# Fitting a nanobody to a ubiquitin-like domain

A protein surface that mixes hydrophobic side chains with charged and polar ones poses a double problem: a binder must cover the greasy parts without stranding polar groups away from water. The strands, helices and loops of a ubiquitin-like domain-containing protein from Bursaphelenchus presented such a surface to a 126-residue nanobody.

Target sequence: MKLLTPESLWNQQEHLEPTVKVPLYLRLPTDDIIRFSLFENQTIRPIYDVMTHQGLSLLDHKLLLQNPHCELEISRSTANMTLYELNIRPNEVIHVIRC

Starting nanobody: QVQLQESGGGLVAAGGSLRLSCAASGNTYIIDVMGWYRQAPGKERELVASITNGGSTKYADSVKGRFTISRDNAKNTVYLAMASLKPEDTAVYYCAAGLLLESSRGPGPYIPPQYWGQGTQVTVSS

All structures and changes in binding described here came from computation, not experiment. Each mutant was compared with the parent, meaning the best design up to that point. Residues are numbered sequentially along each chain, not by an antibody convention.

## 1. L100Y

The first edit replaced Leu100 in the binder's CDR3 loop with tyrosine. The starting design had no reliable docking position, so the leucine's contacts were unknown. Per the model, binding moved upward, and this mutant became the parent. Tyr100 only grazed target Arg35 and Phe36, too little contact to explain the gain.

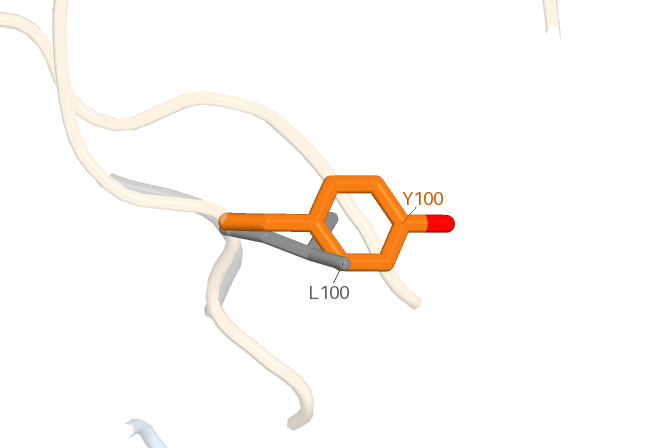
L100Y, with the old side chain gray and the new one orange; target residues, blue in close-ups, are too distant to appear here. These views use one predicted model apiece and draw its polar contacts as dashes; a bond that most other predictions lack is treated as absent in the text.

## 2. Y29D

In CDR1, binder Tyr29 lay against target Pro18 and Phe39 and was changed to aspartate. Predicted affinity decreased sharply, and the parent was kept. The mutant could not be placed with confidence, probably because a small, charged side chain was a poor cover for two nonpolar rings.

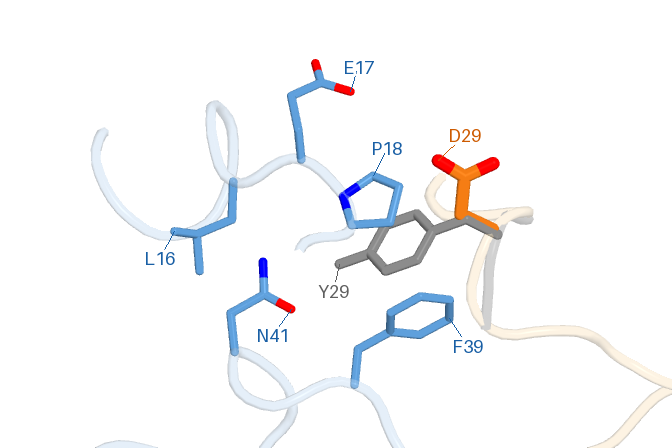
Y29D laid onto the parent's pose, near target Pro18, Phe39 and Asn41.

## 3. R105Q

Glutamine replaced Arg105 of CDR3, which had formed a hydrogen bond to target Gln54. The model estimated that R105Q greatly diminished binding, so arginine stayed. No dependable binding mode remained. Glutamine can also form hydrogen bonds, which suggested that arginine's reach or positive charge mattered.

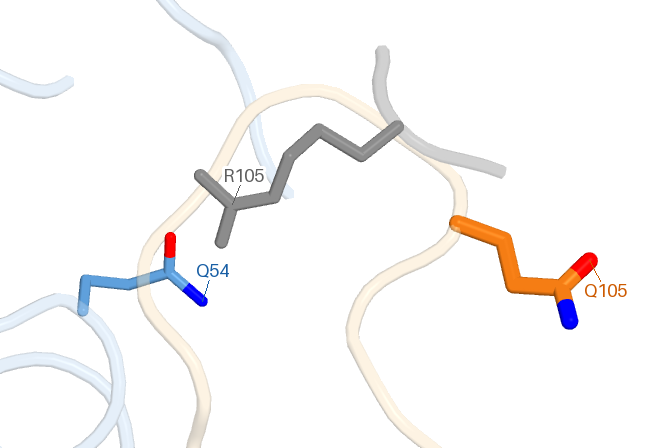
R105Q laid onto the parent's pose, beside target Gln54.

## 4. E102Y

Glu102 of CDR3, changed here to tyrosine, held target Arg35 through both a salt bridge and a hydrogen bond between backbones. E102Y was predicted to weaken binding severely and was dropped. The complex lost its well-defined arrangement. Either the missing charge or the bulky ring could have been responsible, and this mutant alone could not separate them.

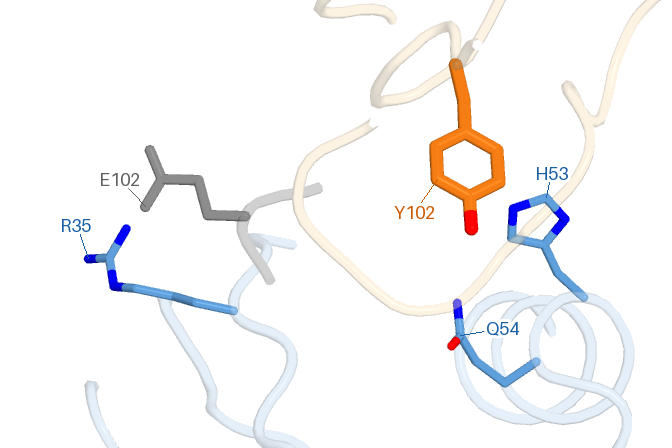
E102Y laid onto the parent's pose, with target Arg35, His53 and Gln54.

## 5. S103T

Ser103 of CDR3, which brushed target Ile33 and Ile34, became threonine. Carrying S103T, the binder formed a modelled interaction that roughly matched the parent's, and serine was retained. Threonine made the same faint contacts, so its extra methyl group apparently found little to bury.

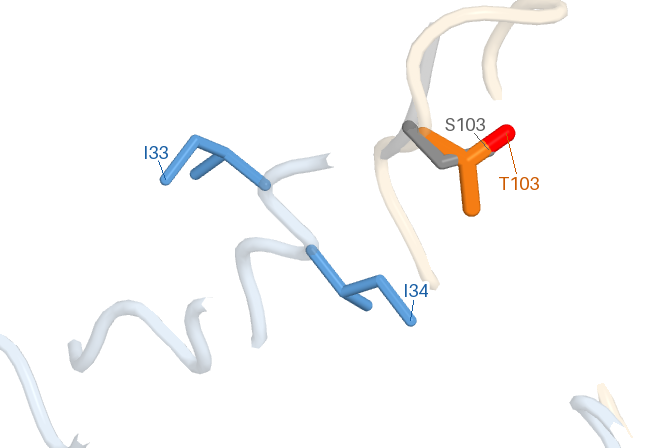
S103T beside target Ile33 and Ile34.

## 6. L101R

Leu101 of CDR3 nestled against target Ile34, Phe36 and Val50 and was exchanged for arginine. In the prediction, interaction with the target was strongly disfavored, and the parent stood. No convincing complex emerged. The likely cause was the cost of stripping water from a charged group to fit it among three hydrophobic side chains.

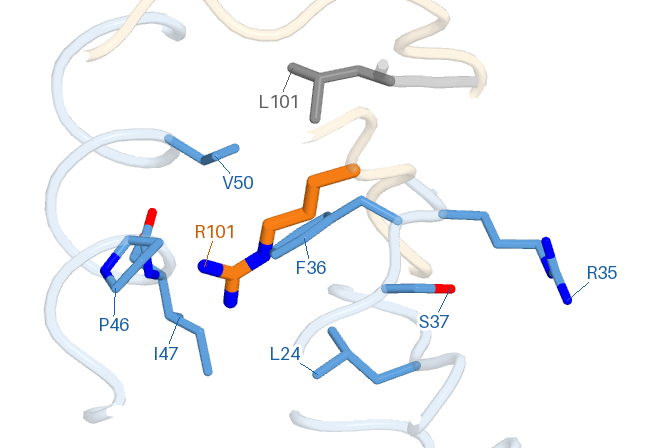
L101R laid onto the parent's pose, among target residues including Phe36, Ile47 and Val50.

## 7. P112L

Leucine replaced Pro112, a CDR3 residue with no consistent target contact. Computed binding moved far upward, and this mutant, now carrying L100Y and P112L, became the parent. Leu112 rested on target Asp49, Val50 and His53, along one face of a helix. Its longer side chain probably covered surface that proline could not reach, although freeing the backbone from proline's ring may also have helped.

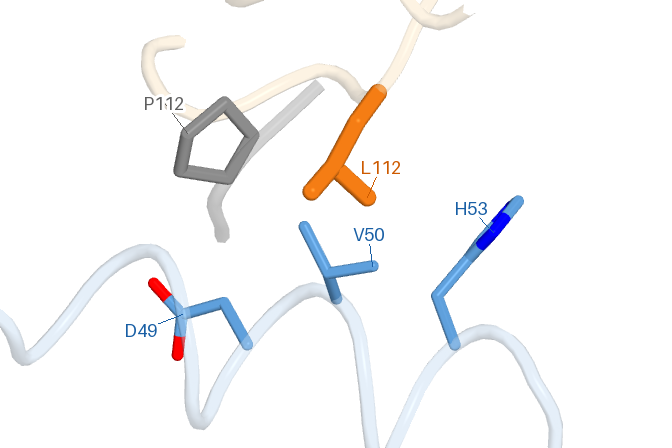
P112L, with the old binder laid onto the new pose, beside target Asp49, Val50 and His53.

## 8. I30S and S103G

Two binder side chains were trimmed together. Ile30 of CDR1, which leaned on target Gln42, became serine, while Ser103, in light contact with target Ile33 and Ile34, became glycine. The mutant's predicted affinity decreased, and neither edit was kept.

Ser30 only skimmed target Phe39 and Gln42, whereas Gly103 retained the earlier faint contacts. Lost packing at position 30 was a plausible cause, but so was extra loop flexibility from glycine.

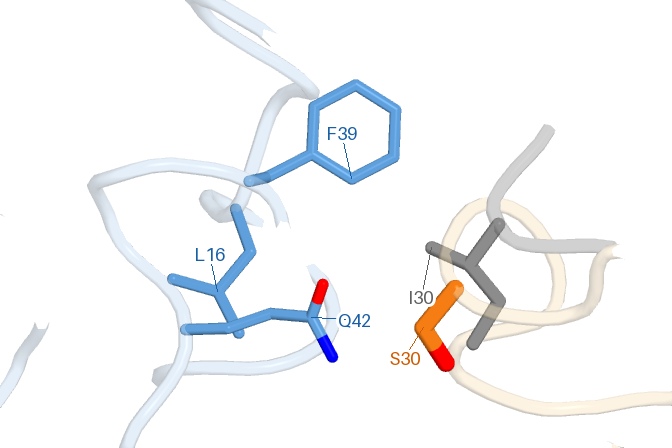
I30S near target Leu16, Phe39 and Gln42.

## 9. E102V

Binder Glu102 was next changed to valine. In this parent it lay against target Arg35, besides making the salt bridge and backbone hydrogen bond. The model estimated that E102V left binding essentially unchanged, and the parent was kept.

Val102 preserved only the backbone bond, so the salt bridge appeared dispensable here. That made bulk the likelier problem with tyrosine, although E102Y had been tried in an earlier parent.

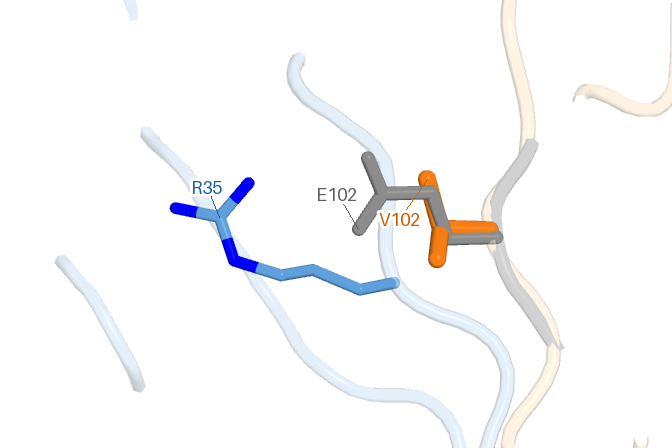
E102V beside target Arg35.

## 10. E102N

The same glutamate, with the same hold on target Arg35, was replaced by asparagine. E102N weakened predicted binding and was set aside. Like valine, Asn102 kept just the backbone hydrogen bond, so contacts did not explain the difference. One possibility was that β-branched valine suited an extended, strand-like backbone better than asparagine did.

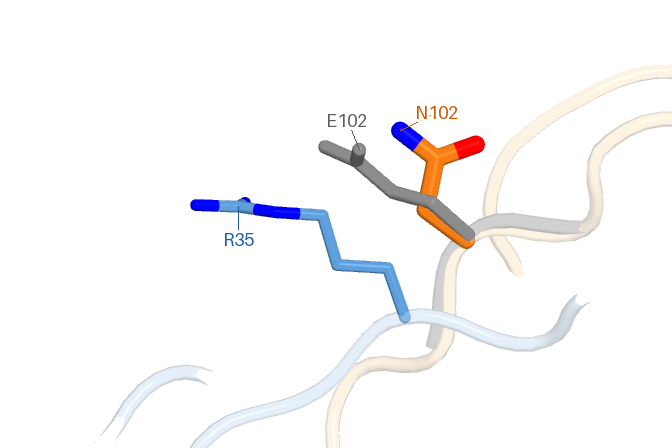
E102N beside target Arg35.

## 11. Y29W

Tryptophan replaced binder Tyr29, which still rested on target Pro18 and Phe39. With Y29W, the computed interaction was about as strong as the parent's, and tyrosine stayed. Trp29 covered the same two residues. Set beside Y29D, this suggested that the patch needed a nonpolar partner but gained nothing from a larger ring.

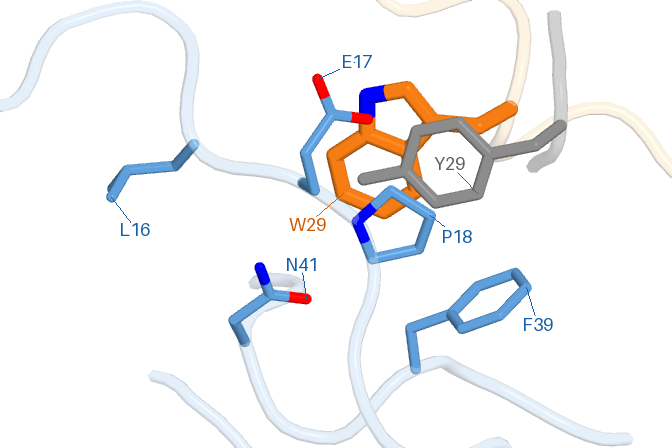
Y29W near target Pro18, Phe39 and Asn41.

## 12. Y110F

This edit removed the hydroxyl from Tyr110 of CDR3, which lay against target His53 and hydrogen-bonded to Gln54. Interaction with the target was expected to be largely unaffected, and the edit was not adopted. Phe110 kept the His53 contact without the hydrogen bond. That bond may have added little because water could satisfy the same groups.

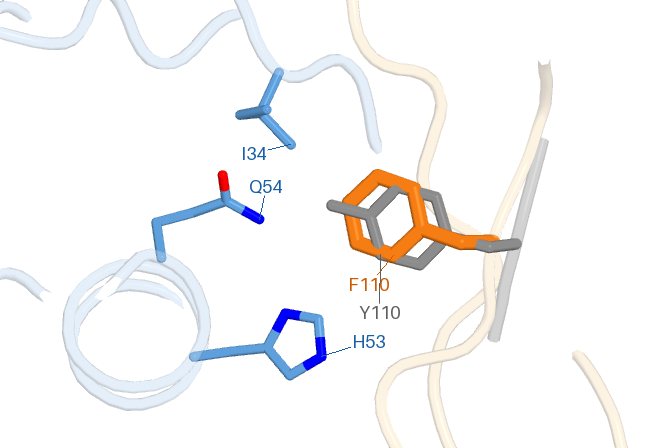
Y110F with target Ile34, His53 and Gln54.

## 13. N27M

Asn27 of CDR1, in glancing contact with target Glu14, became methionine. Per the model, binding moved neither up nor down appreciably, and the parent remained. Met27 settled against target His15 and Leu16, and elsewhere binder Gln114 gained contact with target Pro46. The added packing brought no evident benefit, perhaps because ordering a flexible methionine offset it.

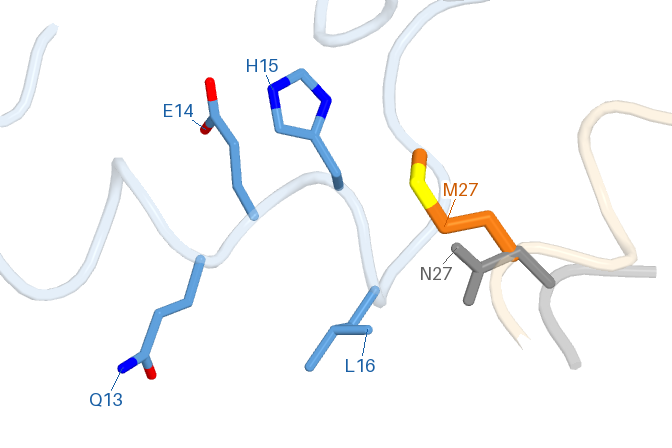
N27M alongside target Gln13, Glu14, His15 and Leu16.

## 14. V33I and I111M

Binder Val33 in CDR1 became isoleucine, and Ile111 in CDR3 became methionine. Neither original residue touched the target consistently. The mutant's predicted affinity increased, and both edits passed into the new parent.

The new side chains also lacked lasting target contacts, leaving the gain unexplained at the interface. They may have supported the binding loops from within the nanobody, but neither edit could be credited alone.

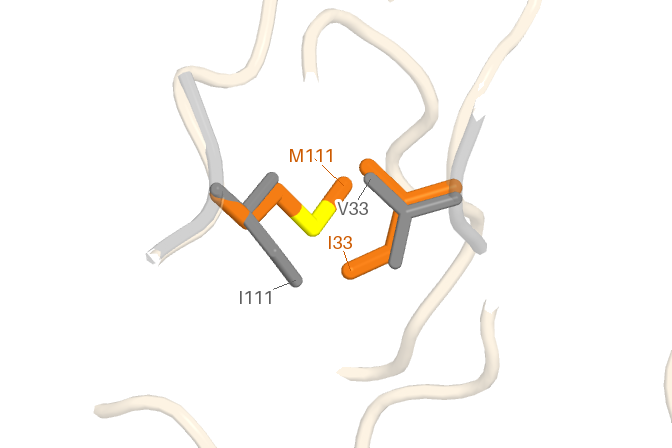
V33I and I111M, with no target residue near enough to be drawn.

## 15. Y29L and Y110S

Two binder tyrosines were replaced. Tyr29, now lying on target Phe39 and hydrogen-bonded to Asn41, became leucine, and Tyr110, still engaging target His53 and Gln54, became serine. The model estimated that the pair made little difference to binding, and the parent was retained.

Leu29 lightly touched target Pro18 and Phe39, while Ser110 had no persistent contact. The lost contacts did not account for this tolerance. Possibly leucine preserved enough nonpolar character while the rest of the interface held the binder in place.

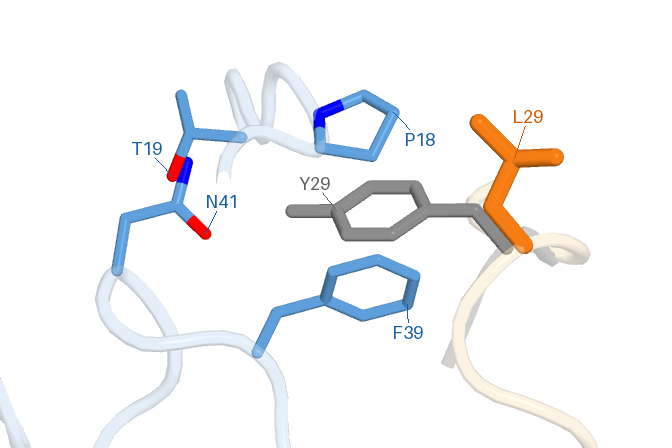
Y29L near target Pro18, Thr19, Phe39 and Asn41.

## 16. L101R

Arginine was introduced at binder position 101 of the current parent, where leucine contacted target Ile34, Phe36 and Val50. Carrying L101R, the binder formed a far weaker predicted interaction, and the edit was rejected. Once again it could not be docked reliably. The intervening gains apparently could not pay for placing a charge in this hydrophobic patch.

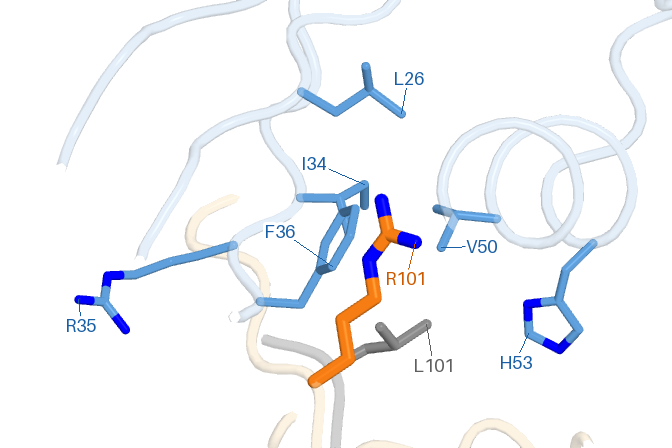
L101R laid onto the parent's pose, among target residues including Ile34, Phe36 and Val50.

## The resulting design

The best design was mutant 14, which carried V33I, L100Y, I111M and P112L. Its predicted binding was far better than that of the starting nanobody, although confidence in its modelled interface was only moderate.

Final nanobody: QVQLQESGGGLVAAGGSLRLSCAASGNTYIIDIMGWYRQAPGKERELVASITNGGSTKYADSVKGRFTISRDNAKNTVYLAMASLKPEDTAVYYCAAGLYLESSRGPGPYMLPQYWGQGTQVTVSS

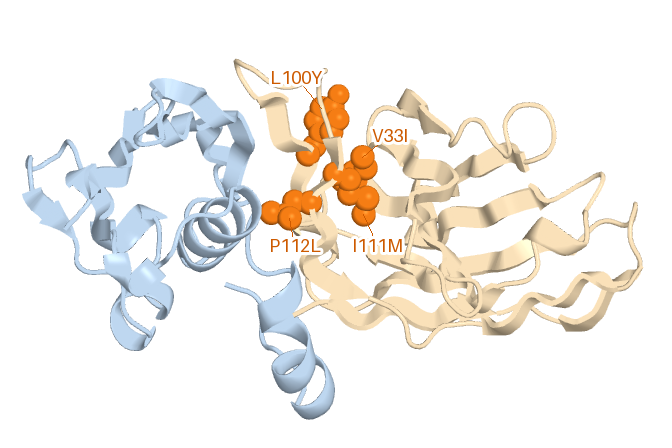
The final complex, with the target pale blue, the binder pale orange and the side chains that differ from the start shown as orange spheres.

## What the predictions favored

The predictions favored a hydrophobic center supplied by CDR3. Binder Leu101 covered target Ile34, Phe36 and Val50, Leu99 joined it on Phe36, and Leu112 reached the helix at Asp49, Val50 and His53. Binder Tyr100 and the pair Ile33 and Met111 were also favored, perhaps indirectly.

Beside this center, binder Glu102 and Ser104 paired their backbones with target Arg35 and Ile33, respectively. Position 102 accepted glutamate or valine. Position 105 favored arginine, which in the final model formed a salt bridge with target Asp32. The binder's own Asp32 paired with target Lys21, and its Gln114 hydrogen-bonded to target Asp49, but neither was varied.

In CDR1, the predictions supported an aromatic or other nonpolar residue at position 29, against target Phe39, and less certainly isoleucine at 30, against target Gln42. Binder positions 27 and 110 tolerated the replacements tried, and 103 accepted threonine, all without gain. The choices to avoid were charged residues on the nonpolar patches (aspartate at 29, arginine at 101), glutamine at 105, tyrosine or asparagine at 102, and trimming positions 30 and 103 together.